Designing a nanobody against ribosomal protein bL17

The target is large ribosomal subunit protein bL17 from Helicobacter hepaticus.

Target sequence: MRHRHGYRKLGRTSAHRKALLKNLAIALIEYGKIEIGVFKAKELQSYIEKLITAARSGDLNAHRYVFAYLQNKSATKKLITEIAPKYASRNGGYTRIQRTRLRRGDASQMAIIELV

Starting nanobody, numbered sequentially rather than by an antibody scheme: QVQLVESGGGMVQPGGSLRLSCAASGFTIKKNSMSWVRRAPGKGPEWVSTIFSIGNVISYADSVKGRFTISRDNAKNTLYLQMNSLKPEDTALYYCARLSSKRKPSPFDHWGQGTQVTVSS

Predicted complex (target, then binder):
């Protein structure tokens, strides 16, 4: 890989990355923790914590904002009504990342990201 | 303009029950998501329960699920928290709070002064 510059990315590559983050966020909401590559976990952390902060208001604007990202009715409802209220008294720090193992084959560092 | 006044606290033995009330003025509780939040001695605020304006959805903290019931009387513009099977760890100052649509450091824009609940062991 002799050239890797953000300017040269295709729009489809950016859309595929957003779709991956969306699906990982839905899984994190459904299961409370997931194991993925550490760099992806850090990316997901930024993504999901923004959504949790917006979800805490619990109003129509929060629903529309979260749904625009997740495009999943069940995950949106769960985030707003079950997950976000637990964090009403804090700003940020809703997730924790802990390194776990190296992935077989490519030795990528894995991590667990979980809702705290 | 906006006021929230909690009442119904007191001392009770473990296993007892209390019903907290929160009289609201200056807005309609039916159109707003409302929460109960408690603060135990030496601790930060802990969310207890929310009744959402959208879909009439209700949520509880795991520590109170099955023992506490949030409700509202729209005609009286009053929020309630029925607390059953009280434990010493439920001892706290209980606040009702209105959830805000505006983004702020806190999702709550108005609080009452609180009502004390003491569960003696």

All structures and binding outcomes here are predicted by computation, and none has been measured.

What happens with P to A at position 107, in the nanobody's CDR3 loop, where the proline rests against target R56 and A88? The variant ranks better than the start and becomes the working design. Alanine keeps both contacts and adds a hydrogen bond between its backbone and that of target A88, although binder P45 loses its backbone hydrogen bond to target S89. The gain probably comes from alanine's backbone NH, a donor that proline lacks.

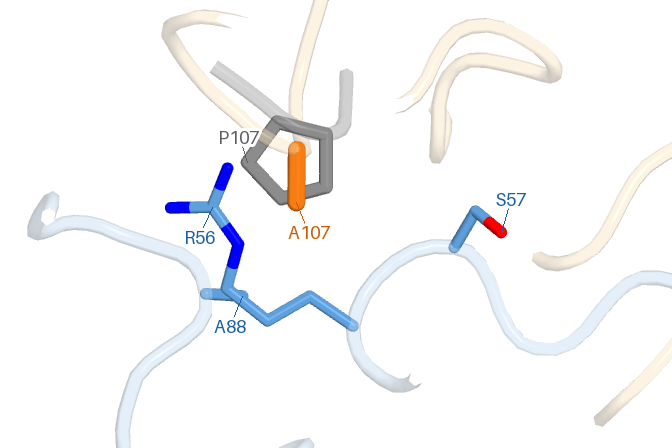
P to A at position 107, with the old side chain in gray, the new one in orange, and target R56, S57 and A88 in blue. Dashes in these pictures mark polar contacts in a single prediction; the discussion ignores those that don't recur across predictions.

How does the design respond to I to T at position 58, a CDR2 residue with no lasting target contact? It ranks about the same, and the working design keeps I58. Threonine makes no stable contact either, which may be why a smaller, more polar side chain matters so little here.

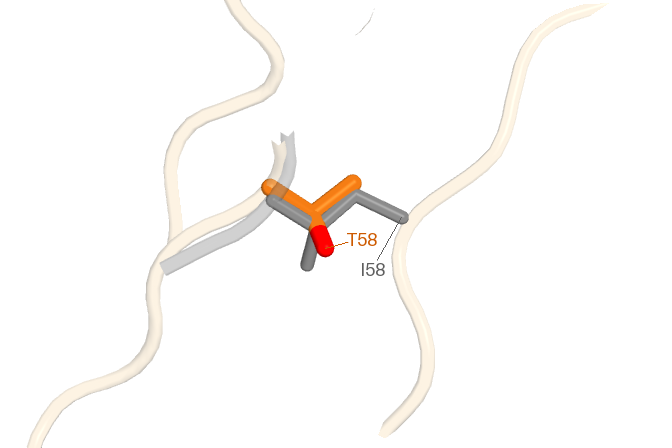
I to T at position 58, with no target residue near enough to show.

In CDR3, L99 only grazes target R56, S57 and A88, so what follows from L to F at position 99? The variant is far less likely to bind, by the model, and L99 stays. The nanobody can no longer be placed on the target with confidence. A rigid aromatic ring may fit poorly in the space that leucine occupies.

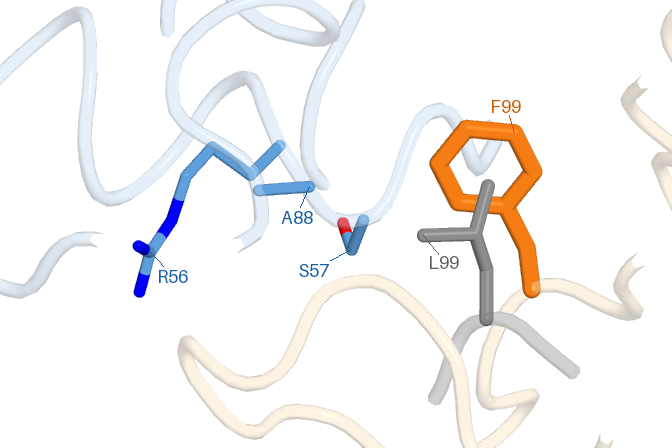
L to F at position 99, beside target R56, S57 and A88.

What about L to Q at position 99, replacing the same leucine and its faint contacts with target R56, S57 and A88? This step ranks far worse and is dropped, with no reliable binding arrangement to inspect. Since both an aromatic and a polar replacement do badly, leucine's particular shape and nonpolar character may help to support CDR3.

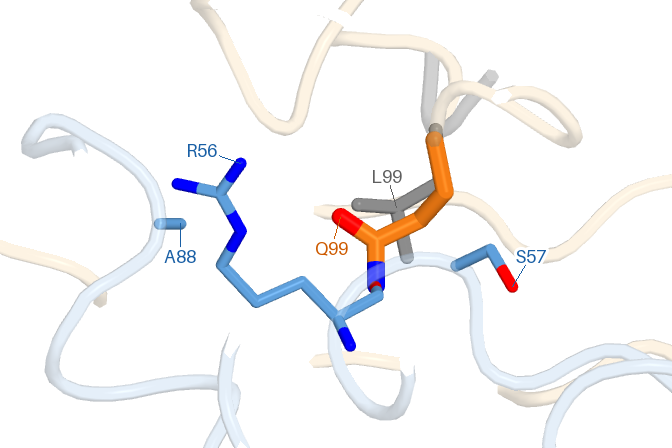
L to Q at position 99, with target R56, S57 and A88.

What is the effect of S to G at position 59, where the CDR2 serine forms a hydrogen bond to the backbone of target T81? The modelled interface deteriorates, so the serine is retained. Glycine has no hydroxyl to make that bond and merely brushes target T81. The missing bond is a likely cause, perhaps together with a more flexible backbone.

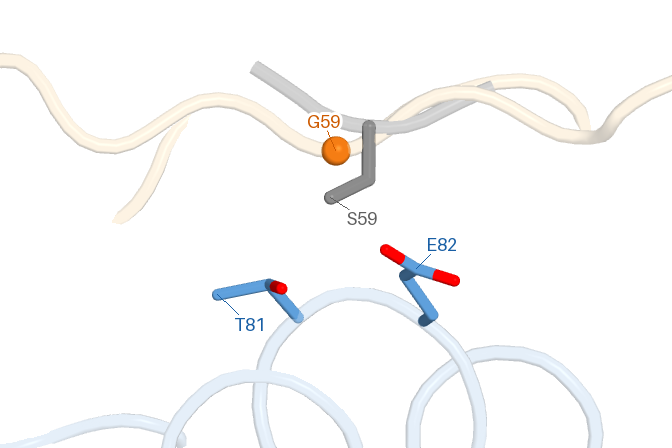
S to G at position 59, near target T81 and E82.

How do L to D at position 99 and F to K at position 108 fare together in CDR3, where the leucine skims target R56, S57 and A88 and the phenylalanine lies against target A88? The pair greatly underperforms the working design in silico and is discarded. No dependable complex emerges. Putting charges at two hydrophobic positions could disturb the loop and its packing, but their separate effects are unknown.

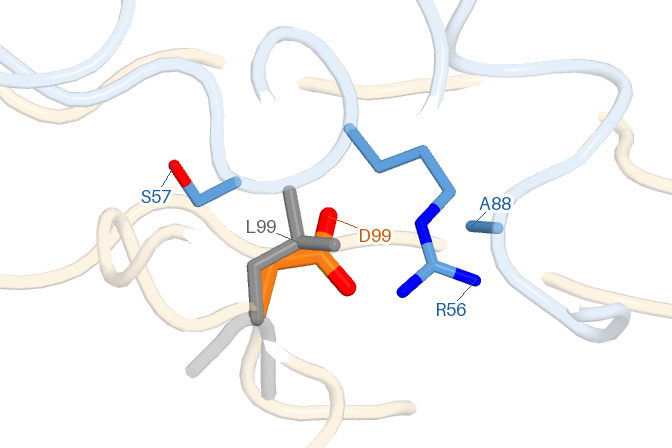
L to D at position 99, with the variant overlaid on the earlier design's pose beside target R56, S57 and A88.

What comes of S to Q at position 100 with K to D at position 104, given that these CDR3 residues lightly touch target S57 and R56, respectively? The variant ranks far worse, and neither substitution is kept. Its placement on the target is uncertain, so contacts cannot explain the result. Aspartate might seem a natural partner for target R56, but the charge reversal, the longer side chain at position 100, or both may unsettle the loop.

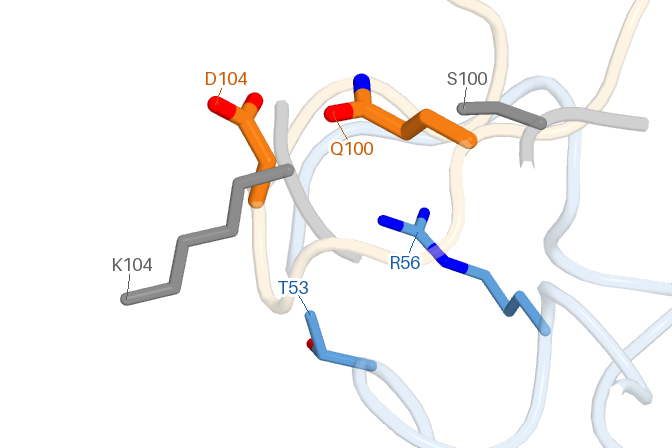
S to Q at position 100 and K to D at position 104, with target T53 and R56.

In CDR3, S106 brushes target R56 and A88, while A107 sits against both and shares a backbone hydrogen bond with the latter. What happens with S to D at position 106 plus A to G at position 107? Binding becomes far less likely, by the model, and the working design stands. The prediction settles on no trustworthy arrangement. Glycine removes a methyl group and loosens the backbone, while aspartate adds a charge, and either could contribute.

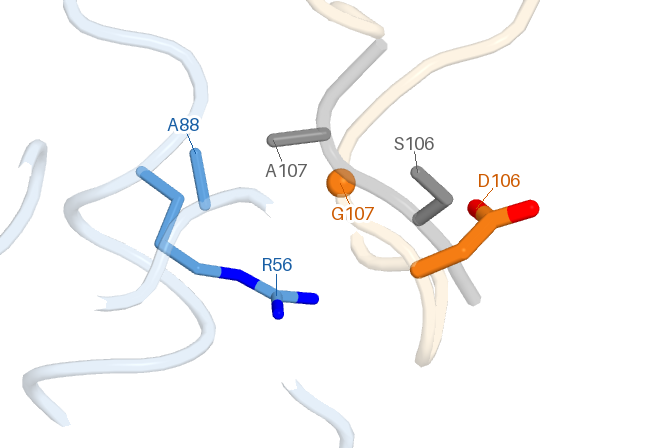
S to D at position 106 and A to G at position 107, beside target R56 and A88.

How does K to Q at position 102 turn out, at a CDR3 site without persistent target contact? The variant performs about equally in silico, and K102 remains. Glutamine also finds no regular partner, suggesting that this positive charge contributes little to the modelled interface.

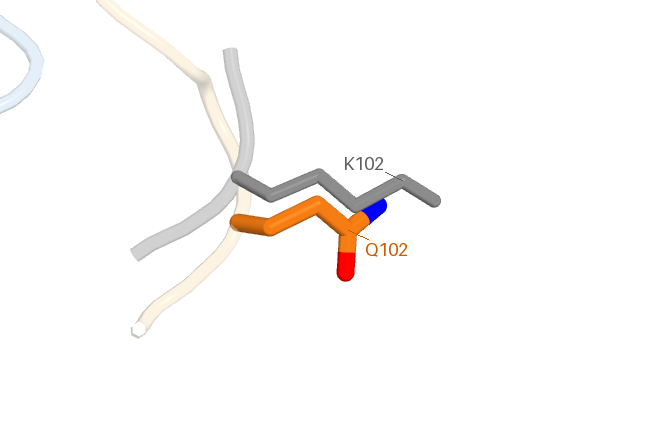
K to Q at position 102, with no target residue within drawing range.

What follows from S to R at position 33 and F to R at position 52, where the CDR1 serine grazes target S57 and G58 and the CDR2 phenylalanine nestles against target G58, I80 and T81? The modelled interface deteriorates sharply, and both substitutions are set aside. No convincing docked structure remains. Two long, charged side chains may be hard to accommodate where a small residue and a nonpolar ring sat, though neither can be blamed individually.

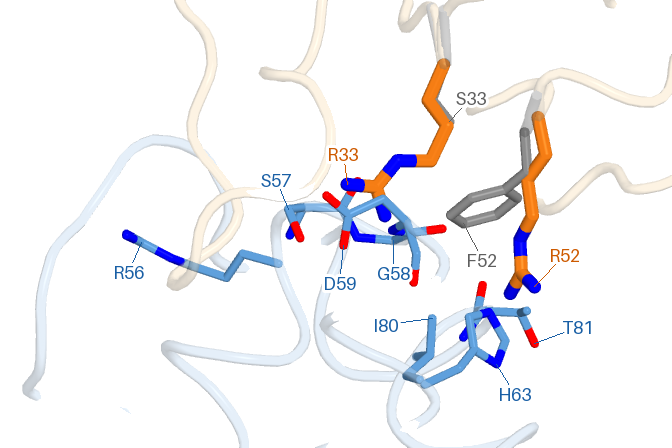
S to R at position 33 and F to R at position 52, overlaid on the earlier design's pose, with target residues including S57, G58, I80 and T81.

In CDR2, F52 meets target G58, I80 and T81, and S59 hydrogen-bonds to the backbone of target T81. What is the result of F to V at position 52 with S to K at position 59? This step ranks far worse and is not carried forward. The model cannot position the variant reliably. Valine has less reach than the ring and lysine lacks serine's short hydroxyl side chain, so two neighboring contacts may be lost at once.

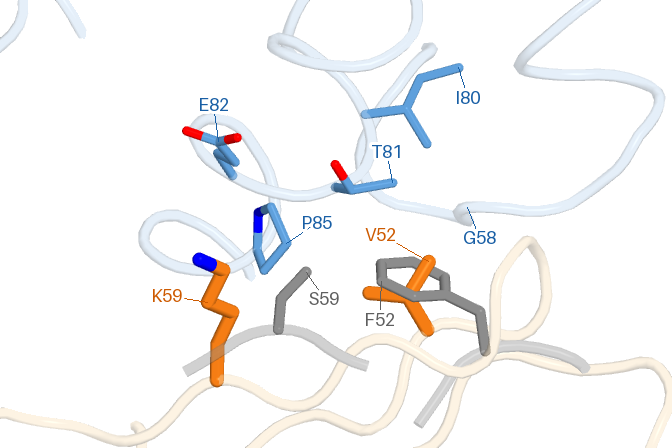
F to V at position 52 and S to K at position 59, with target G58, I80, T81, E82 and P85.

What does S to D at position 106 do alone, replacing the CDR3 serine that lightly touches target R56 and A88? It underperforms in silico, so S106 stays. Aspartate has the same marginal contacts and gains no salt bridge to target R56, leaving the decline unexplained. The larger drop when it is paired with glycine at position 107 suggests that losing the alanine does additional harm in that pair.

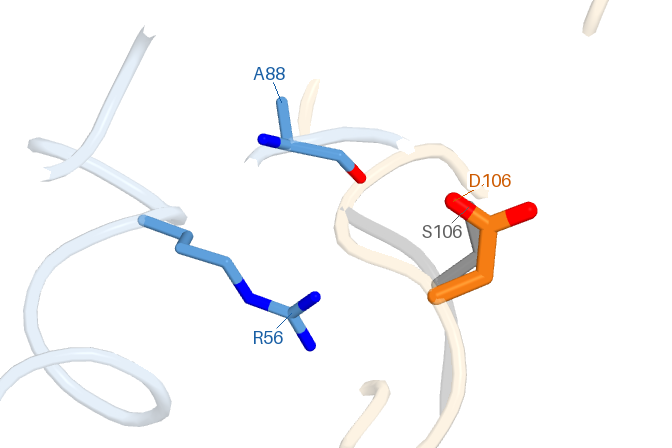
S to D at position 106, near target R56 and A88.

How does F to P at position 52 fare, where the CDR2 ring lies against target G58, I80 and T81? By the model, the variant is much less likely to bind, and it is rejected. Its binding geometry is unresolved. Proline removes the aromatic surface and constrains the backbone, so both packing and loop shape may suffer.

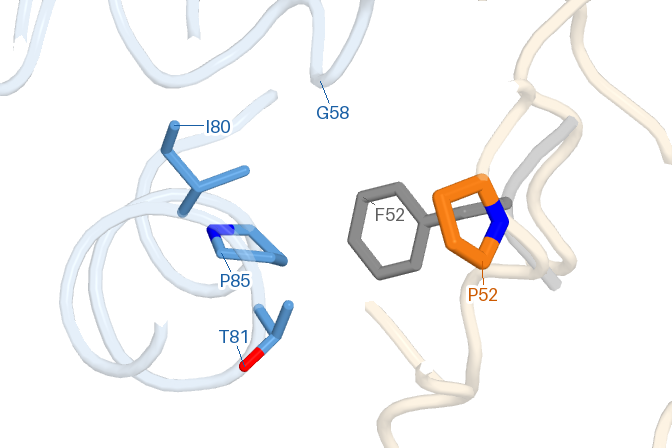
F to P at position 52, with target G58, I80, T81 and P85.

What happens with T to F at position 50 and F to W at position 108, where the CDR2 threonine just reaches target P85 and the CDR3 phenylalanine rests on target A88? The pair underperforms by a wide margin in silico, leaving the working design unchanged. No well-defined complex is predicted. Both side chains grow, making crowding plausible, but this step cannot show at which site.

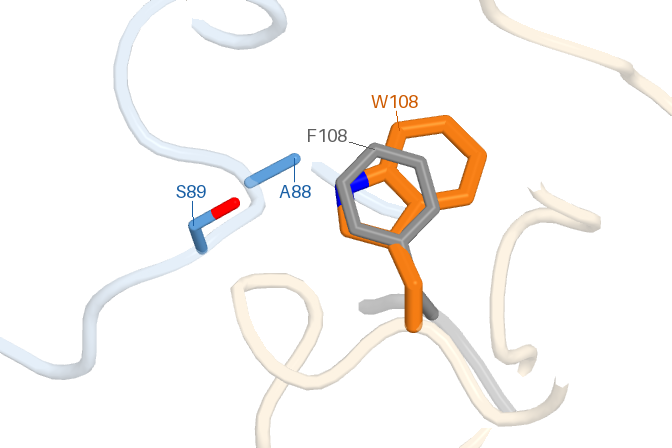
F to W at position 108, with the variant superimposed on the earlier design's pose beside target A88 and S89.

What about T to A at position 50 with R to A at position 103, where the threonine grazes target P85 and the CDR3 arginine's backbone hydrogen-bonds to target R56? The variant ranks worse and is not kept. Neither alanine holds a steady target contact. Binder S101 gains a hydrogen bond to target D59, while binder F52 loses its packing against target I80. The losses appear to outweigh the new bond, though they cannot be assigned to one substitution.

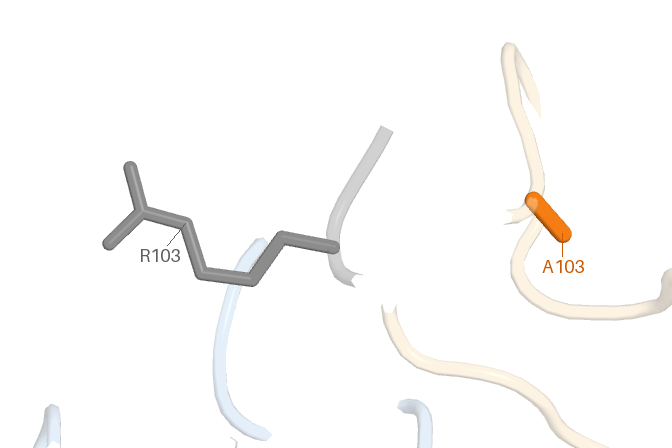
R to A at position 103, with the old binder overlaid on the new pose and no target residue close enough to show.

What is the effect of F to Y at position 108, where the CDR3 ring leans on target A88? The modelled interface improves, and Y108 joins A107 in the working design. Tyrosine preserves the contact with target A88 and also reaches target S89. Its hydroxyl probably extends the ring usefully toward a polar part of this target loop while leaving the existing fit intact.

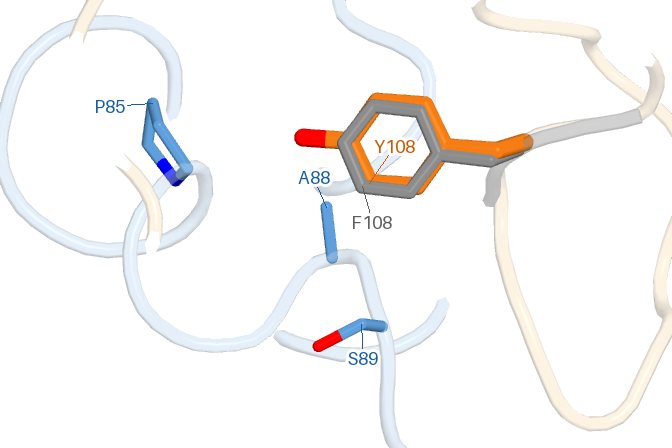
F to Y at position 108, beside target P85, A88 and S89.

How does the same exchange play out in CDR2, as F to Y at position 52, where the ring contacts target G58, I80 and T81? The variant is less likely to bind, by the model, so F52 is retained. Tyrosine still lies against target G58 and T81, but trades packing on target I80 for a hydrogen bond to its backbone. That bond may not repay the cost of taking a hydroxyl out of water.

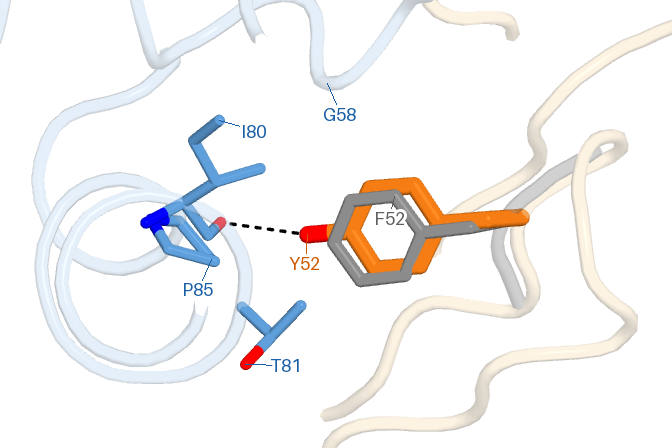
F to Y at position 52, with target G58, I80, T81 and P85.

In the working design, I54 of CDR2 rests against target D59 and L60, and K104 of CDR3 now makes a backbone hydrogen bond to target R56. What comes of I to Y at position 54 together with K to R at position 104? The pair outperforms the working design in silico, and both are adopted. Tyrosine keeps the old contacts and adds target H63, while arginine preserves the backbone bond. Binder F52 loses its packing against target I80. The tyrosine ring's greater reach is a plausible benefit, but neither substitution is tested alone, so the credit belongs to the pair.

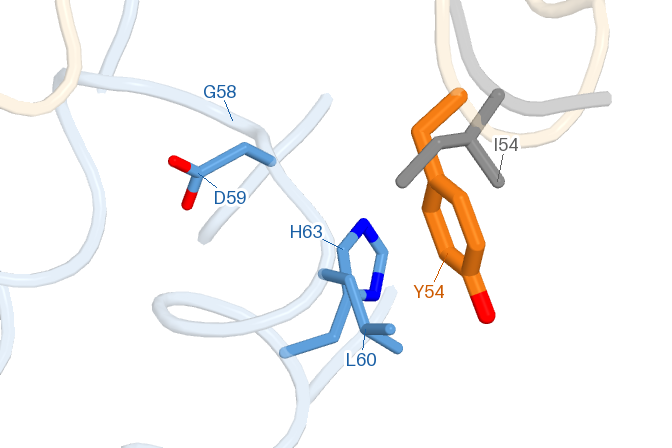
I to Y at position 54, with target G58, D59, L60 and H63.

What happens with A to M at position 107, where the CDR3 alanine fits against target R56 and A88 and bonds backbone to backbone with the latter? The modelled interface deteriorates severely, and A107 stays. Methionine contacts target R56, P85 and A88, and binder L99 gains packing against target S57. However, the backbone bond at position 107 disappears, as do the hydrogen bonds from binder R104, P105 and S106 to target R56, N91 and A88, respectively. The longer side chain probably pushes CDR3 out of alignment.

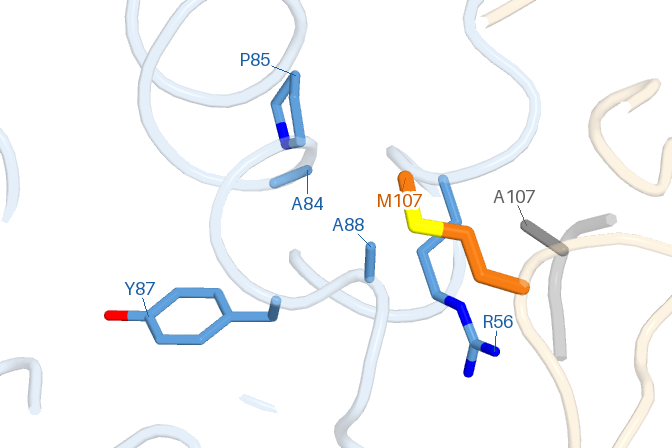
A to M at position 107, among target R56, A84, P85, Y87 and A88.

The best design overall carries P to A at position 107, F to Y at position 108, I to Y at position 54 and K to R at position 104. It ranks far better than the start, and its interface is predicted with moderate confidence.

Final sequence: QVQLVESGGGMVQPGGSLRLSCAASGFTIKKNSMSWVRRAPGKGPEWVSTIFSYGNVISYADSVKGRFTISRDNAKNTLYLQMNSLKPEDTALYYCARLSSKRRPSAYDHWGQGTQVTVSS

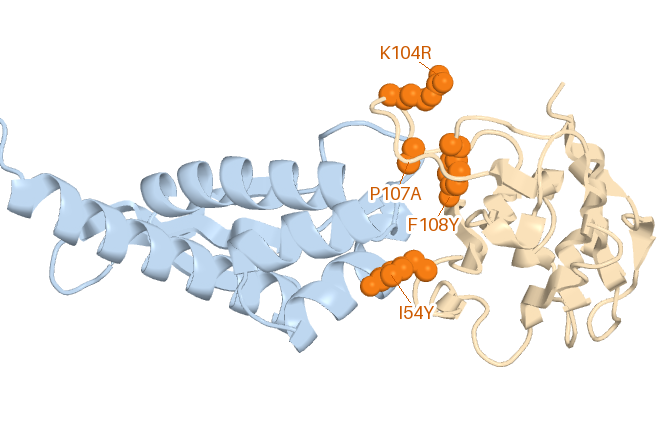
The whole final complex, with the target in pale blue, the binder in pale orange, and side chains that differ from the start as orange spheres.

Against this target, the predictions favor a CDR3 held close by hydrogen bonds involving backbone atoms. Binder R104 and P105 bond to target R56, P105 also to target N91, and binder S106 and A107 to target A88. Position 107 does best with alanine, which is small and has a free backbone NH. Serine is preferred to aspartate at position 106, and tyrosine at position 108 spans target A88 and S89. Leucine is favored at position 99 despite its slight contacts.

In CDR2, the predictions favor a nonpolar phenylalanine at position 52 against target G58 and T81, and a serine at position 59 to bond with the backbone of target T81. Tyrosine at position 54, favored in combination with binder R104, covers target D59, L60 and H63. Nonpolar binder residues whose alternatives are untested complete the interface: V57 on target T81, framework W47 on target P85 and K86, and framework P45 on target S89.

The predictions argue against a long side chain at binder position 107, the tested replacements of binder F52, S59 and L99, and the combinations that put new charges at contact sites. An extra contact or hydrogen bond tends not to pay when it displaces those that already hold the loops against the target.